The starting design was a 117-residue nanobody that sat with all three CDR loops against a patch of helices and loops on its target, a barstar (barnase inhibitor) domain-containing protein from Alphaproteobacteria. Nothing was measured in a lab: every structure and every effect described here was computed.

Target sequence, possibly one domain of the full protein: MRTIHIDCTGVTSPGAFWQRYLDAIAPAQTESFGRNLDAFWDAVEAGGPGWPGEARLVFTHSDALRPLQCEDGTSFLDALRRIADEATATRIELT

Starting nanobody: QLQLVESGGGLVQAGGSMRLSCAASGSYRPAMMGWHRQAPGKQRELVAAIGIFGINYDDSVKGRFTISRDNTKNTVYLQMNSLKVEDTAVYYCARIINYDDGYYYYWGQGTQVTVSS

Modelled complex:
């Protein structure tokens, strides 16, 4: 099982975050990924578009995500932390 | 493979209440699930959807219907109050997948809800 590091330094939008994630995991299953937190949950828990493979995900410098908001105005970083805490099929860490 | 089994439909008088259930078989909890309905001669339409981060209702049911989920049973519920004759339809449970080109749906078999005056 490999560890995939996603450096969040300089990420200024959710779209940029998702592109950096997809670049880091770059398997054929990246097409059709919905580029949102619901799609990310499905990918890490059930596979399909955006699935990282047999891997541990480490989001580094994740405090850079603090200004980001979901479309409903809630904190993107808080939502990502919730996924990391609740996921069981993929180990996800924020540092 | 996720399978969806709806239950709880039937006949109810206008003003009454009914609760629909949808059990999802499988080892994981889907991000988004919802209920759609299709009345005779009409297109299937969204009633309510629940995701990890929020809930959406069609305007025609807001305040009367409540969607909820029990993650321990992998089950989604639709509580329908103050039912009207126009709520009569086949109600379908759906797994809702948000791809980059739109929403895709995996449907249950449907359950009939009939509201009599």
């Amino acid at each position: 099982m490999r560890t995939i590091h996603i450096d969040c330094t300089g990420v200024t939008s959710p779209g940029a975050f998702w592109q950096r994630y997809l670049d880091a995991i770059a398997p054929a299953q990246t097409e059709s990924f919905g580029r949102n937190l619901d799609a990310f949950w499905d990918a890490v828990e059930a596979g399909g578009p955006g699935w990282p493979g047999e891997a541990r995900l480490v989001f580094t410098h994740s405090d850079a995500l603090r200004p980001l908001q979901c479309e409903d105005g809630t904190s993107f970083l808080d939502a990502l932390r919730r996924i990391a805490d609740e996921a069981t099929a993929t180990r996800i860490e924020l540092t | 493979q996720l399978q969806l089994v709806e239950s709880g439909g039937g006949l109810v008088q206008a003003g009454g209440s009914m609760r629909l259930s949808c059990a999802a078989s499988g080892s994981y909890r889907p991000a988004m699930m919802g209920w759609h309905r299709q009345a005779p001669g009409k297109q299937r339409e969204l009633v309510a959807a629940i995701g990890i981060f929020g809930i959406n209702y069609d305007d025609s049911v807001k305040g009367r219907f409540t969607i909820s989920r029990d993650n321990t049973k992998n089950t989604v519920y639709l509580q329908m109050n103050s039912l009207k004759v126009e709520d009569t339809a086949v109600y379908y449970c759906a797994r809702i997948i948000n791809y980059d080109d739109g929403y895709y749906y995996y449907w249950g078999q449907g359950t009939q809800v009939t509201v009599s005056s």

Residues are numbered sequentially along each chain, not by an antibody scheme. In CDR1, Tyr28, Arg29, Ala31 and Met32 lay along the target's Asp38, Trp41, Asp42 and Ala46, with the arginine also reaching target Glu86. In CDR2, Ile52 leaned on target Trp41, and Phe53 rested among target Leu37, Ala79, Arg82 and Ile83. Tyr99 and Asp100 of CDR3 met a target loop at Ser32. Each mutant was made from, and compared with, the best design so far, called the reference.

The first mutant was Y28D+R95G+Y99H. Tyr28 had rested on target Ala46, Arg95 had grazed target Asp42, and Tyr99 had lain against target Ser32 and Pro49. The combination is expected to hurt badly. The nanobody could no longer be placed reliably. Bringing an aspartate to an acidic surface while removing an arginine may have contributed, but no replacement could be blamed individually.

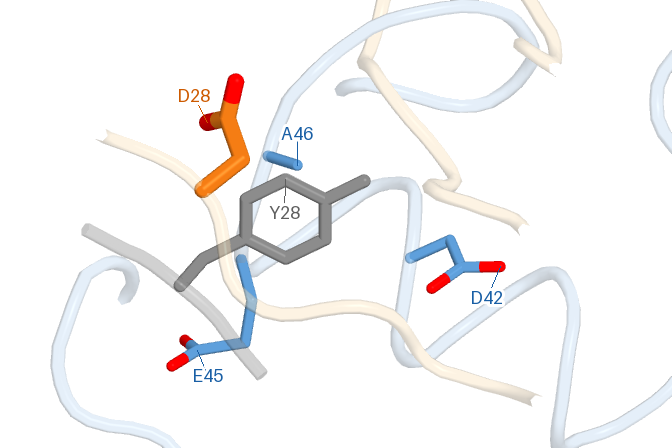
Y28D, overlaid on the reference pose near target Asp42, Glu45 and Ala46, with the old side chain gray, the new one orange and target residues blue. Throughout, dashed lines are the polar contacts of just the one model drawn; the text counts only contacts that most of the models share.

A31F+F53Y+R95S changed a residue in each loop. Ala31 had been tucked against target Asp38 and Trp41, Phe53 had covered the patch around target Leu37 and Ile83, and Arg95 had just reached target Asp42. Together these are expected to hurt severely, and no dependable pose emerged. One possibility is that a phenyl ring could not fit where a methyl group had sat.

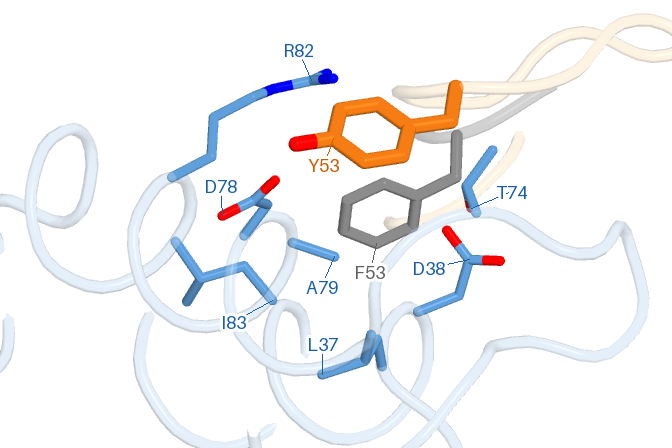
F53Y, overlaid on the reference pose among target Leu37, Ala79, Arg82 and Ile83.

R29K replaced an arginine that lay on target Trp41, made a backbone hydrogen bond to it, and formed a salt bridge with target Glu86. Lysine here is expected to hurt. The pose became uncertain even though the charge was kept, which suggests that arginine's flat guanidinium group suited the site better than a compact amine.

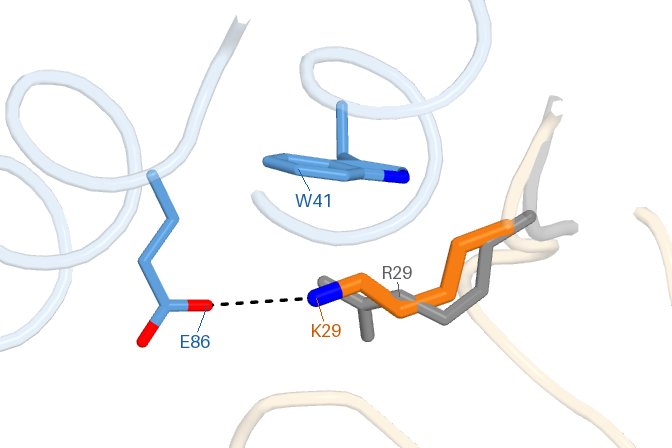
R29K beside target Trp41 and Glu86.

R29H put a ring in place of the same arginine between target Trp41 and Glu86. This too is expected to hurt, and its contacts could not be assigned with confidence. Histidine is shorter and mostly uncharged, so it probably could not span from the tryptophan to the glutamate.

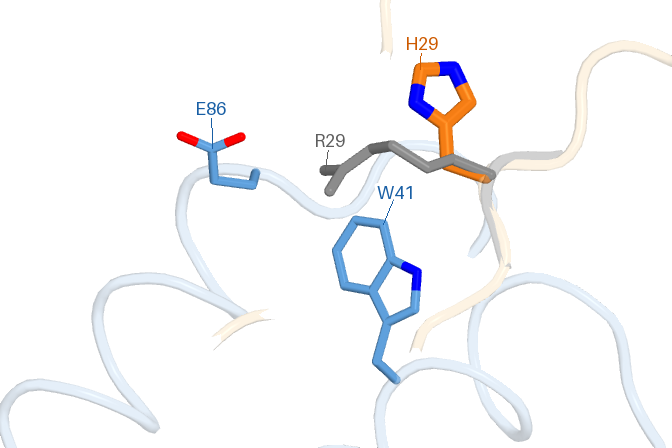
R29H with target Trp41 and Glu86.

R29G+I52V+F53S shortened that arginine along with the CDR2 pair. Ile52 had touched target Trp41 and made backbone hydrogen bonds to target Asp38 and Arg82, while Phe53 had occupied the nonpolar patch beside it. The set is expected to make little difference, and the reference stayed.

The contacts had nevertheless rearranged. Gly29 only brushed its old partners, Val52 took over target Leu37, Ala79 and Ile83, and Ser53 hydrogen-bonded to target Asp38 and touched Cys70. Binder Tyr28 and Ala31 lost their packing, while Pro30 settled on target Trp41 and Asn98 bonded to target Asn36. The gains apparently offset the losses.

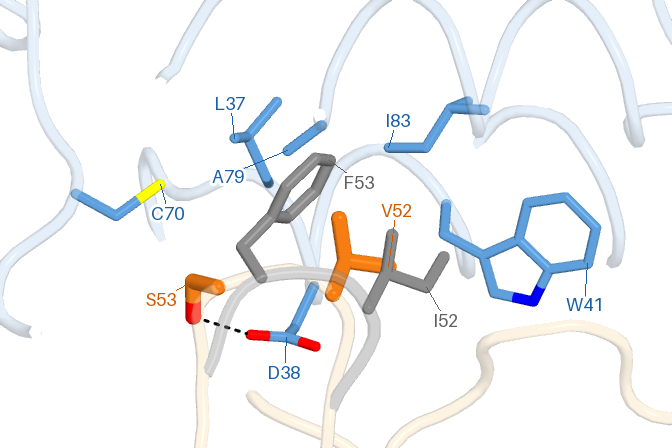
F53S and I52V near target Leu37, Asp38, Cys70 and Ile83, with the old binder overlaid on the new pose.

In M32N+I52R+D100S, the outgoing residues were Met32 on target Asp38, Ile52 on target Trp41, and Asp100, whose backbone paired with that of target Ser32. This mutant is expected to hurt a great deal. It had no trustworthy pose. Arginine at binder position 52 may have been a poor match for nonpolar surroundings close to target Arg82, although it was never tried alone.

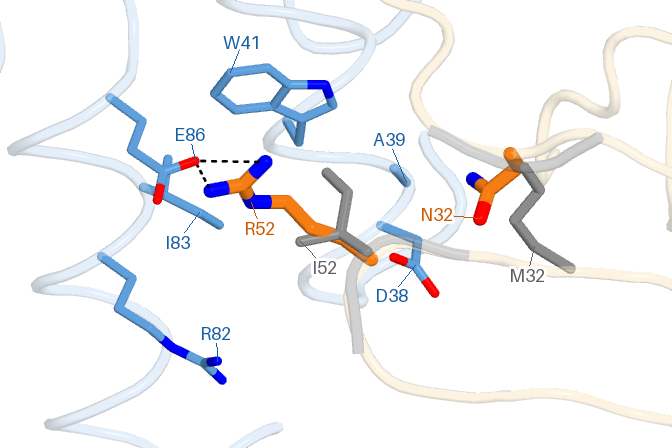
I52R and M32N among target Asp38, Trp41, Arg82 and Ile83.

Next came P30Q+A31P+R95S. Pro30 had lightly touched target Trp41 and Asp42, Ala31 had made a backbone hydrogen bond to that aspartate, and Arg95 had skimmed it. The replacements are expected to hurt heavily, and they left the complex poorly defined. Moving a proline one place along could have reshaped CDR1, though the loss of Arg95 may also have mattered.

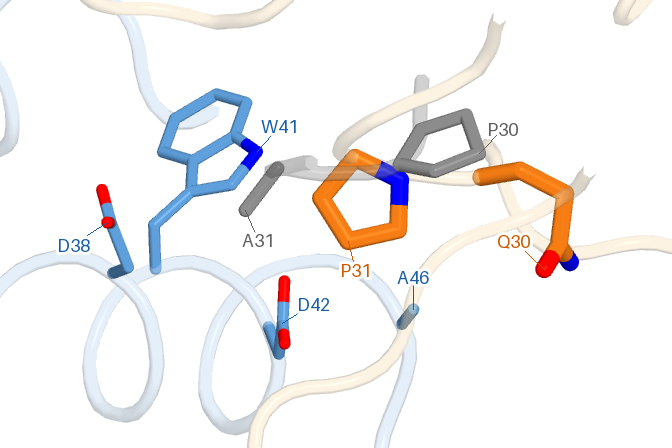
A31P and P30Q facing target Asp38, Trp41, Asp42 and Ala46.

N98Q lengthened a CDR3 side chain that had made only glancing contact with target Gly34, Asn36 and Ala39. It is expected neither to help nor to hurt, and it was not kept. Gln98 did form a hydrogen bond to target Asn36. Such a bond may gain little when it displaces water and ties down a flexible side chain.

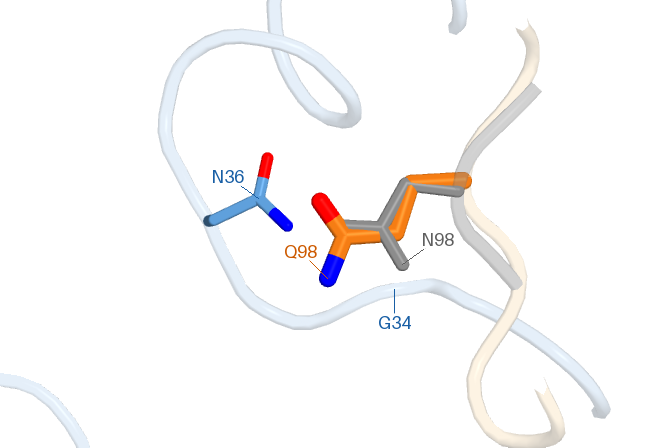
N98Q next to target Gly34 and Asn36.

I52L moved the branch point of the side chain resting on target Trp41, at a position with backbone hydrogen bonds to target Asp38 and Arg82. The replacement is expected to help, and this mutant became the reference. Leu52 kept those contacts and also reached target Ile83. Branching farther from the backbone probably let it fill the nonpolar space between the target's helices more fully.

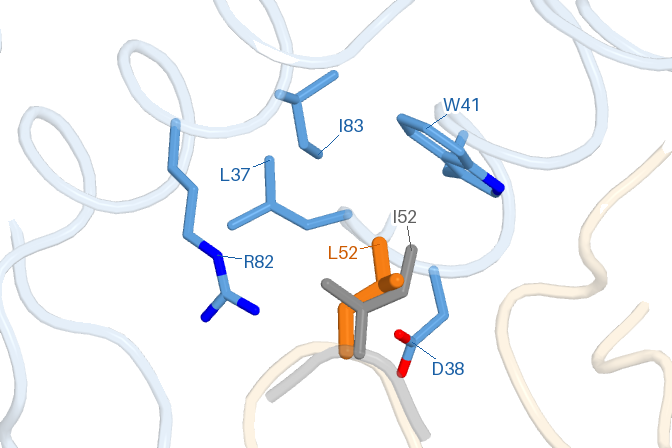
I52L among target Leu37, Asp38, Trp41, Arg82 and Ile83.

With Leu52 in place, F53I exchanged the ring lying against target Leu37, Ala79, Arg82 and Ile83 for a smaller aliphatic group. It is expected to help as well, and it was carried forward. Ile53 sat against target Leu37 and Cys70, while Leu52 lost its backbone bond to target Arg82. The contacts alone did not explain the gain, though a compact side chain may have fitted more easily beside the leucine.

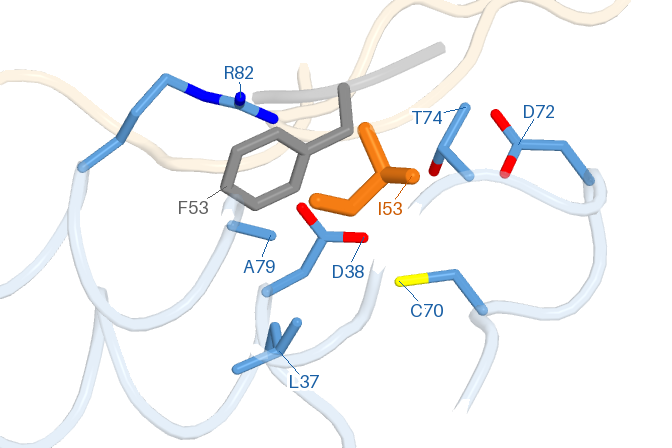
F53I with target Leu37, Cys70, Ala79 and Arg82.

I53P+R95Y+N98E replaced the new isoleucine on target Leu37 and Cys70, plus Arg95 and Asn98, which had been loosely in touch with target Asp42 and Asn36, respectively. The trio is expected to hurt greatly. No reliable arrangement was found. Proline may have distorted CDR2, and the other replacements made CDR3 more negative near an acidic helix.

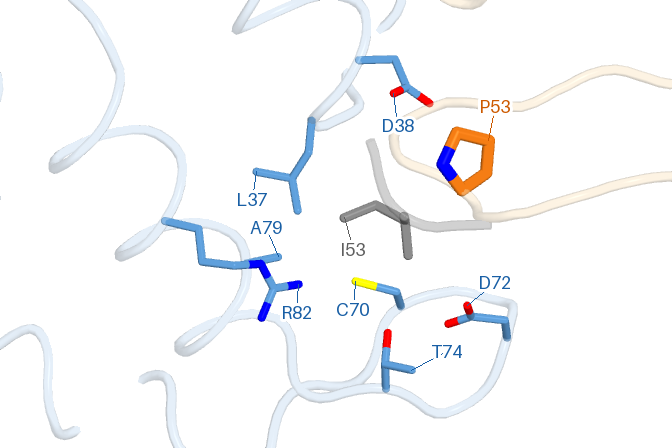
I53P, overlaid on the reference pose near target Leu37, Cys70 and Ala79.

A31P was then tried by itself, at the alanine that nestled against target Asp38 and Trp41 and bonded through its backbone to target Asp42. Even alone, it is expected to hurt badly. The binder's placement became doubtful. Proline has no amide hydrogen to donate and restricts the backbone, so it plausibly broke that bond or crowded a close-fitting site.

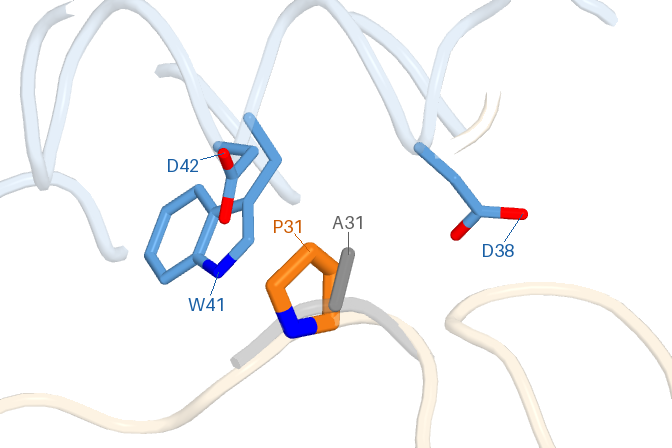
A31P against target Asp38, Trp41 and Asp42.

R29V returned to the arginine that linked target Trp41 and Glu86. Valine is expected to hurt. The backbone hydrogen bond to the tryptophan survived, but the packing against it and the salt bridge disappeared, implying that the long side chain itself contributed in this pose.

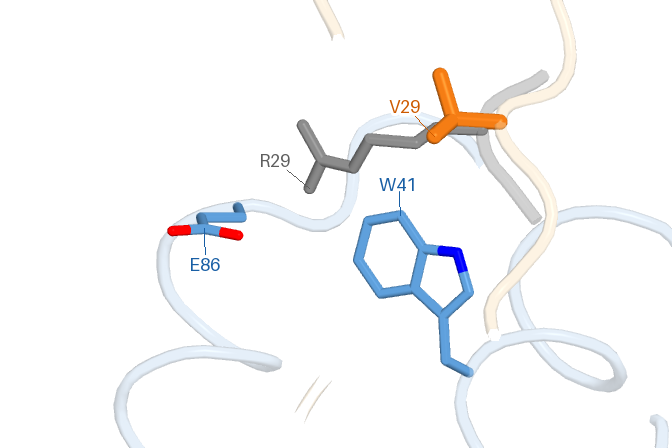
R29V near target Trp41 and Glu86.

Y28F+N98S+D100Y altered Tyr28 on target Ala46, Asn98 at the fringe of target Asn36, and Asp100 on target Ser32. The combination is expected to help, and all three replacements entered the reference.

Phe28 stayed on target Ala46, and Ser98 hydrogen-bonded to target Asn36. Tyr100 kept the backbone pairing and packing with target Ser32 and extended onto target Arg35. Binder Arg95, though unchanged, now formed a salt bridge with target Asp42. A better-seated, less negative CDR3 is a reasonable explanation, but the credit could not be divided.

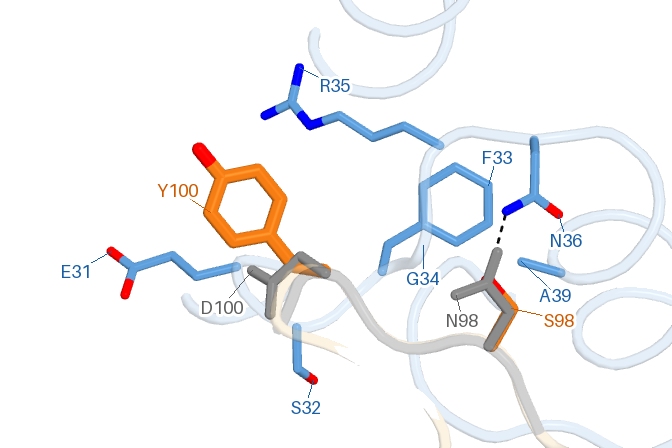
D100Y and N98S along target Ser32, Gly34, Arg35 and Asn36.

S98E replaced the serine that had just bonded to target Asn36. It is expected to hurt sharply. Glu98 still made a hydrogen bond to that asparagine, so the contact did not account for the drop. Since the similarly sized glutamine had been tolerated in an earlier background, charge was the likelier cause, perhaps through repulsion from target Asp38 and Asp42.

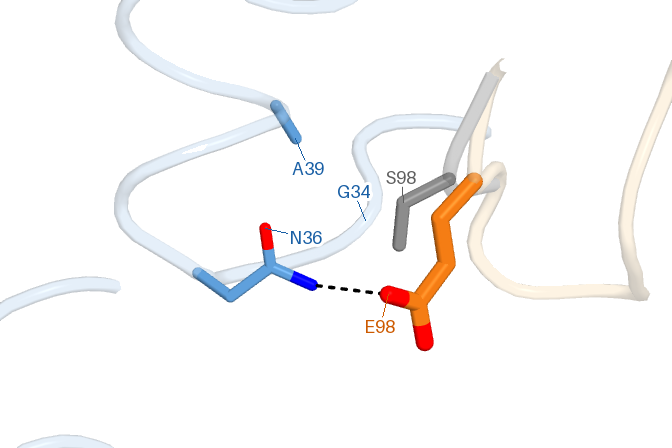
S98E beside target Gly34, Asn36 and Ala39.

A31P+M32S+S98D changed Ala31 and Met32, both against target Asp38, and Ser98, the partner of target Asn36. These are expected to hurt severely, and the resulting pose was too uncertain to interpret. The proline had been damaging alone and could have sufficed, while the aspartate again put an acid at binder position 98.

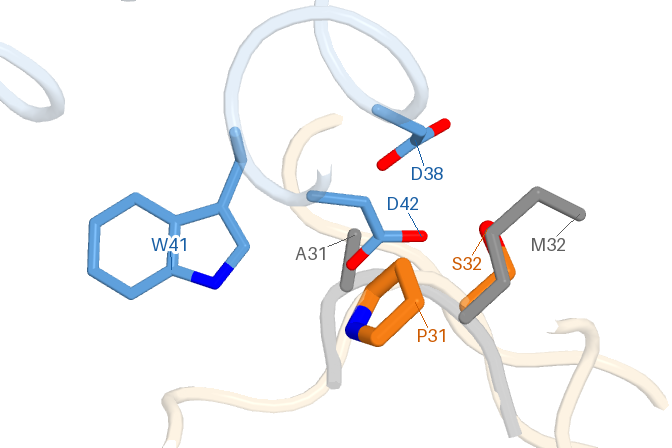
A31P and M32S, overlaid on the reference pose by target Asp38, Trp41 and Asp42.

M32W placed an indole where methionine had lain against target Asp38. This single replacement is expected to hurt a great deal. The nanobody had no convincing placement, possibly because a large rigid ring could not fit a space that the slender, flexible methionine could.

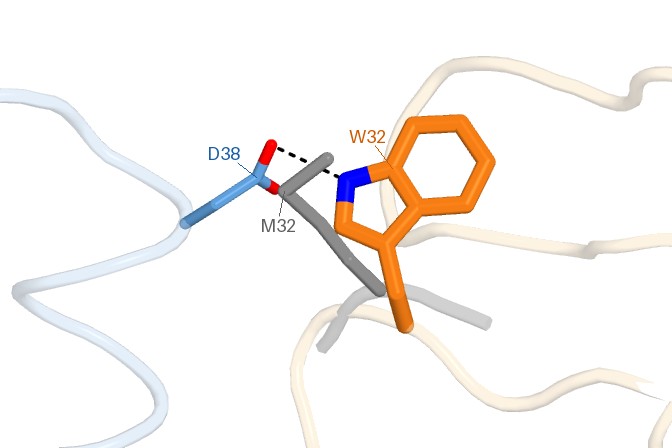
M32W next to target Asp38.

Y100V removed the ring that touched target Ser32 and Arg35. Essentially no change is expected, and the reference kept its tyrosine. Val100 lost the arginine contact but retained both the packing and the backbone pairing with target Ser32. The ring's contact with target Arg35 therefore seemed to add little.

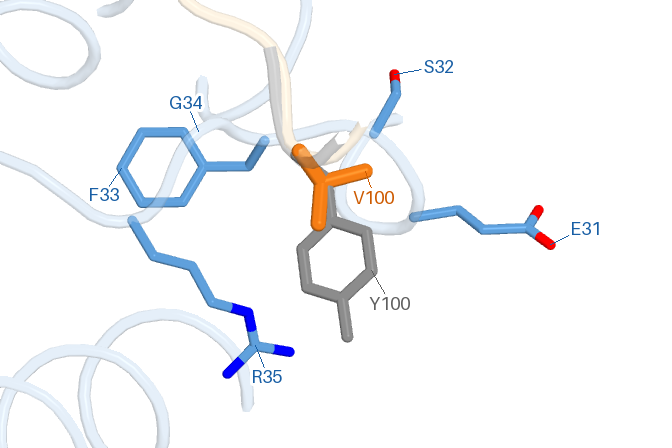
Y100V along the target loop from Glu31 to Arg35.

F28M+A31L+I53Q replaced Phe28 on target Ala46, Ala31 on target Asp38 and Trp41, and Ile53, which by then touched target Ala79 as well as Leu37 and Cys70. The mutant is expected to hurt markedly, and its pose was unreliable. Leucine may have been too large for the alanine's site, or glutamine ill-suited to the nonpolar patch, but the effects were not separated.

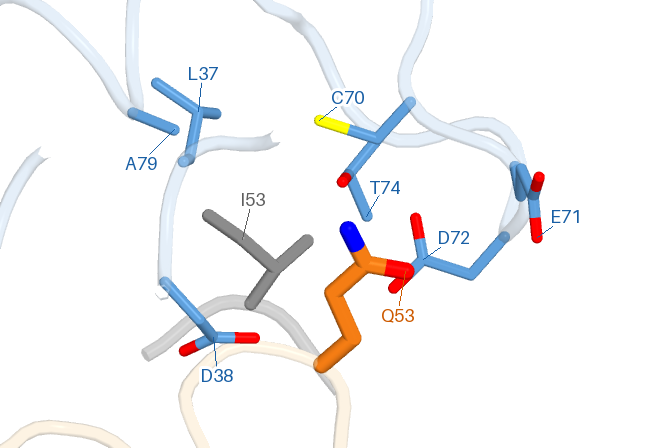
I53Q among target Leu37, Asp38, Cys70 and Ala79.

The best design overall was Y28F+I52L+F53I+N98S+D100Y. Relative to the start, these replacements are together expected to help greatly, and the interface was predicted with confidence.

Final nanobody: QLQLVESGGGLVQAGGSMRLSCAASGSFRPAMMGWHRQAPGKQRELVAAIGLIGINYDDSVKGRFTISRDNTKNTVYLQMNSLKVEDTAVYYCARIISYYDGYYYYWGQGTQVTVSS

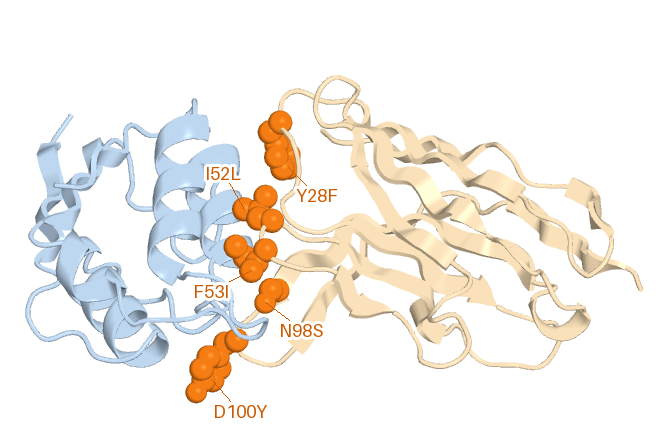
The whole final complex, with the target pale blue, the binder pale orange and side chains that differ from the start shown as orange spheres.

Against this target, the predictions favored a binder that fitted closely along the helix bearing Asp38, Trp41 and Asp42. In CDR1, that meant an aromatic residue at 28, arginine at 29 to join target Trp41 and Glu86, a small alanine with a free backbone amide at 31, and a flexible methionine at 32. In CDR2, they favored medium aliphatic side chains, with Leu52 on target Trp41 and Ile83 and Ile53 on target Leu37, Cys70 and Ala79. In CDR3, the preferred design had Arg95 opposite target Asp42, a neutral hydrogen-bonding residue at 98 for target Asn36, and a backbone at 100 that paired with target Ser32, whether it carried tyrosine or valine.

The clearest things to avoid in the binder were proline at 31, tryptophan at 32 and glutamate at 98, followed by lysine, histidine or valine at 29. Larger residues at 31 and the removal of Arg95 were also disfavored in every prediction that included them, though they were only ever tried alongside other replacements.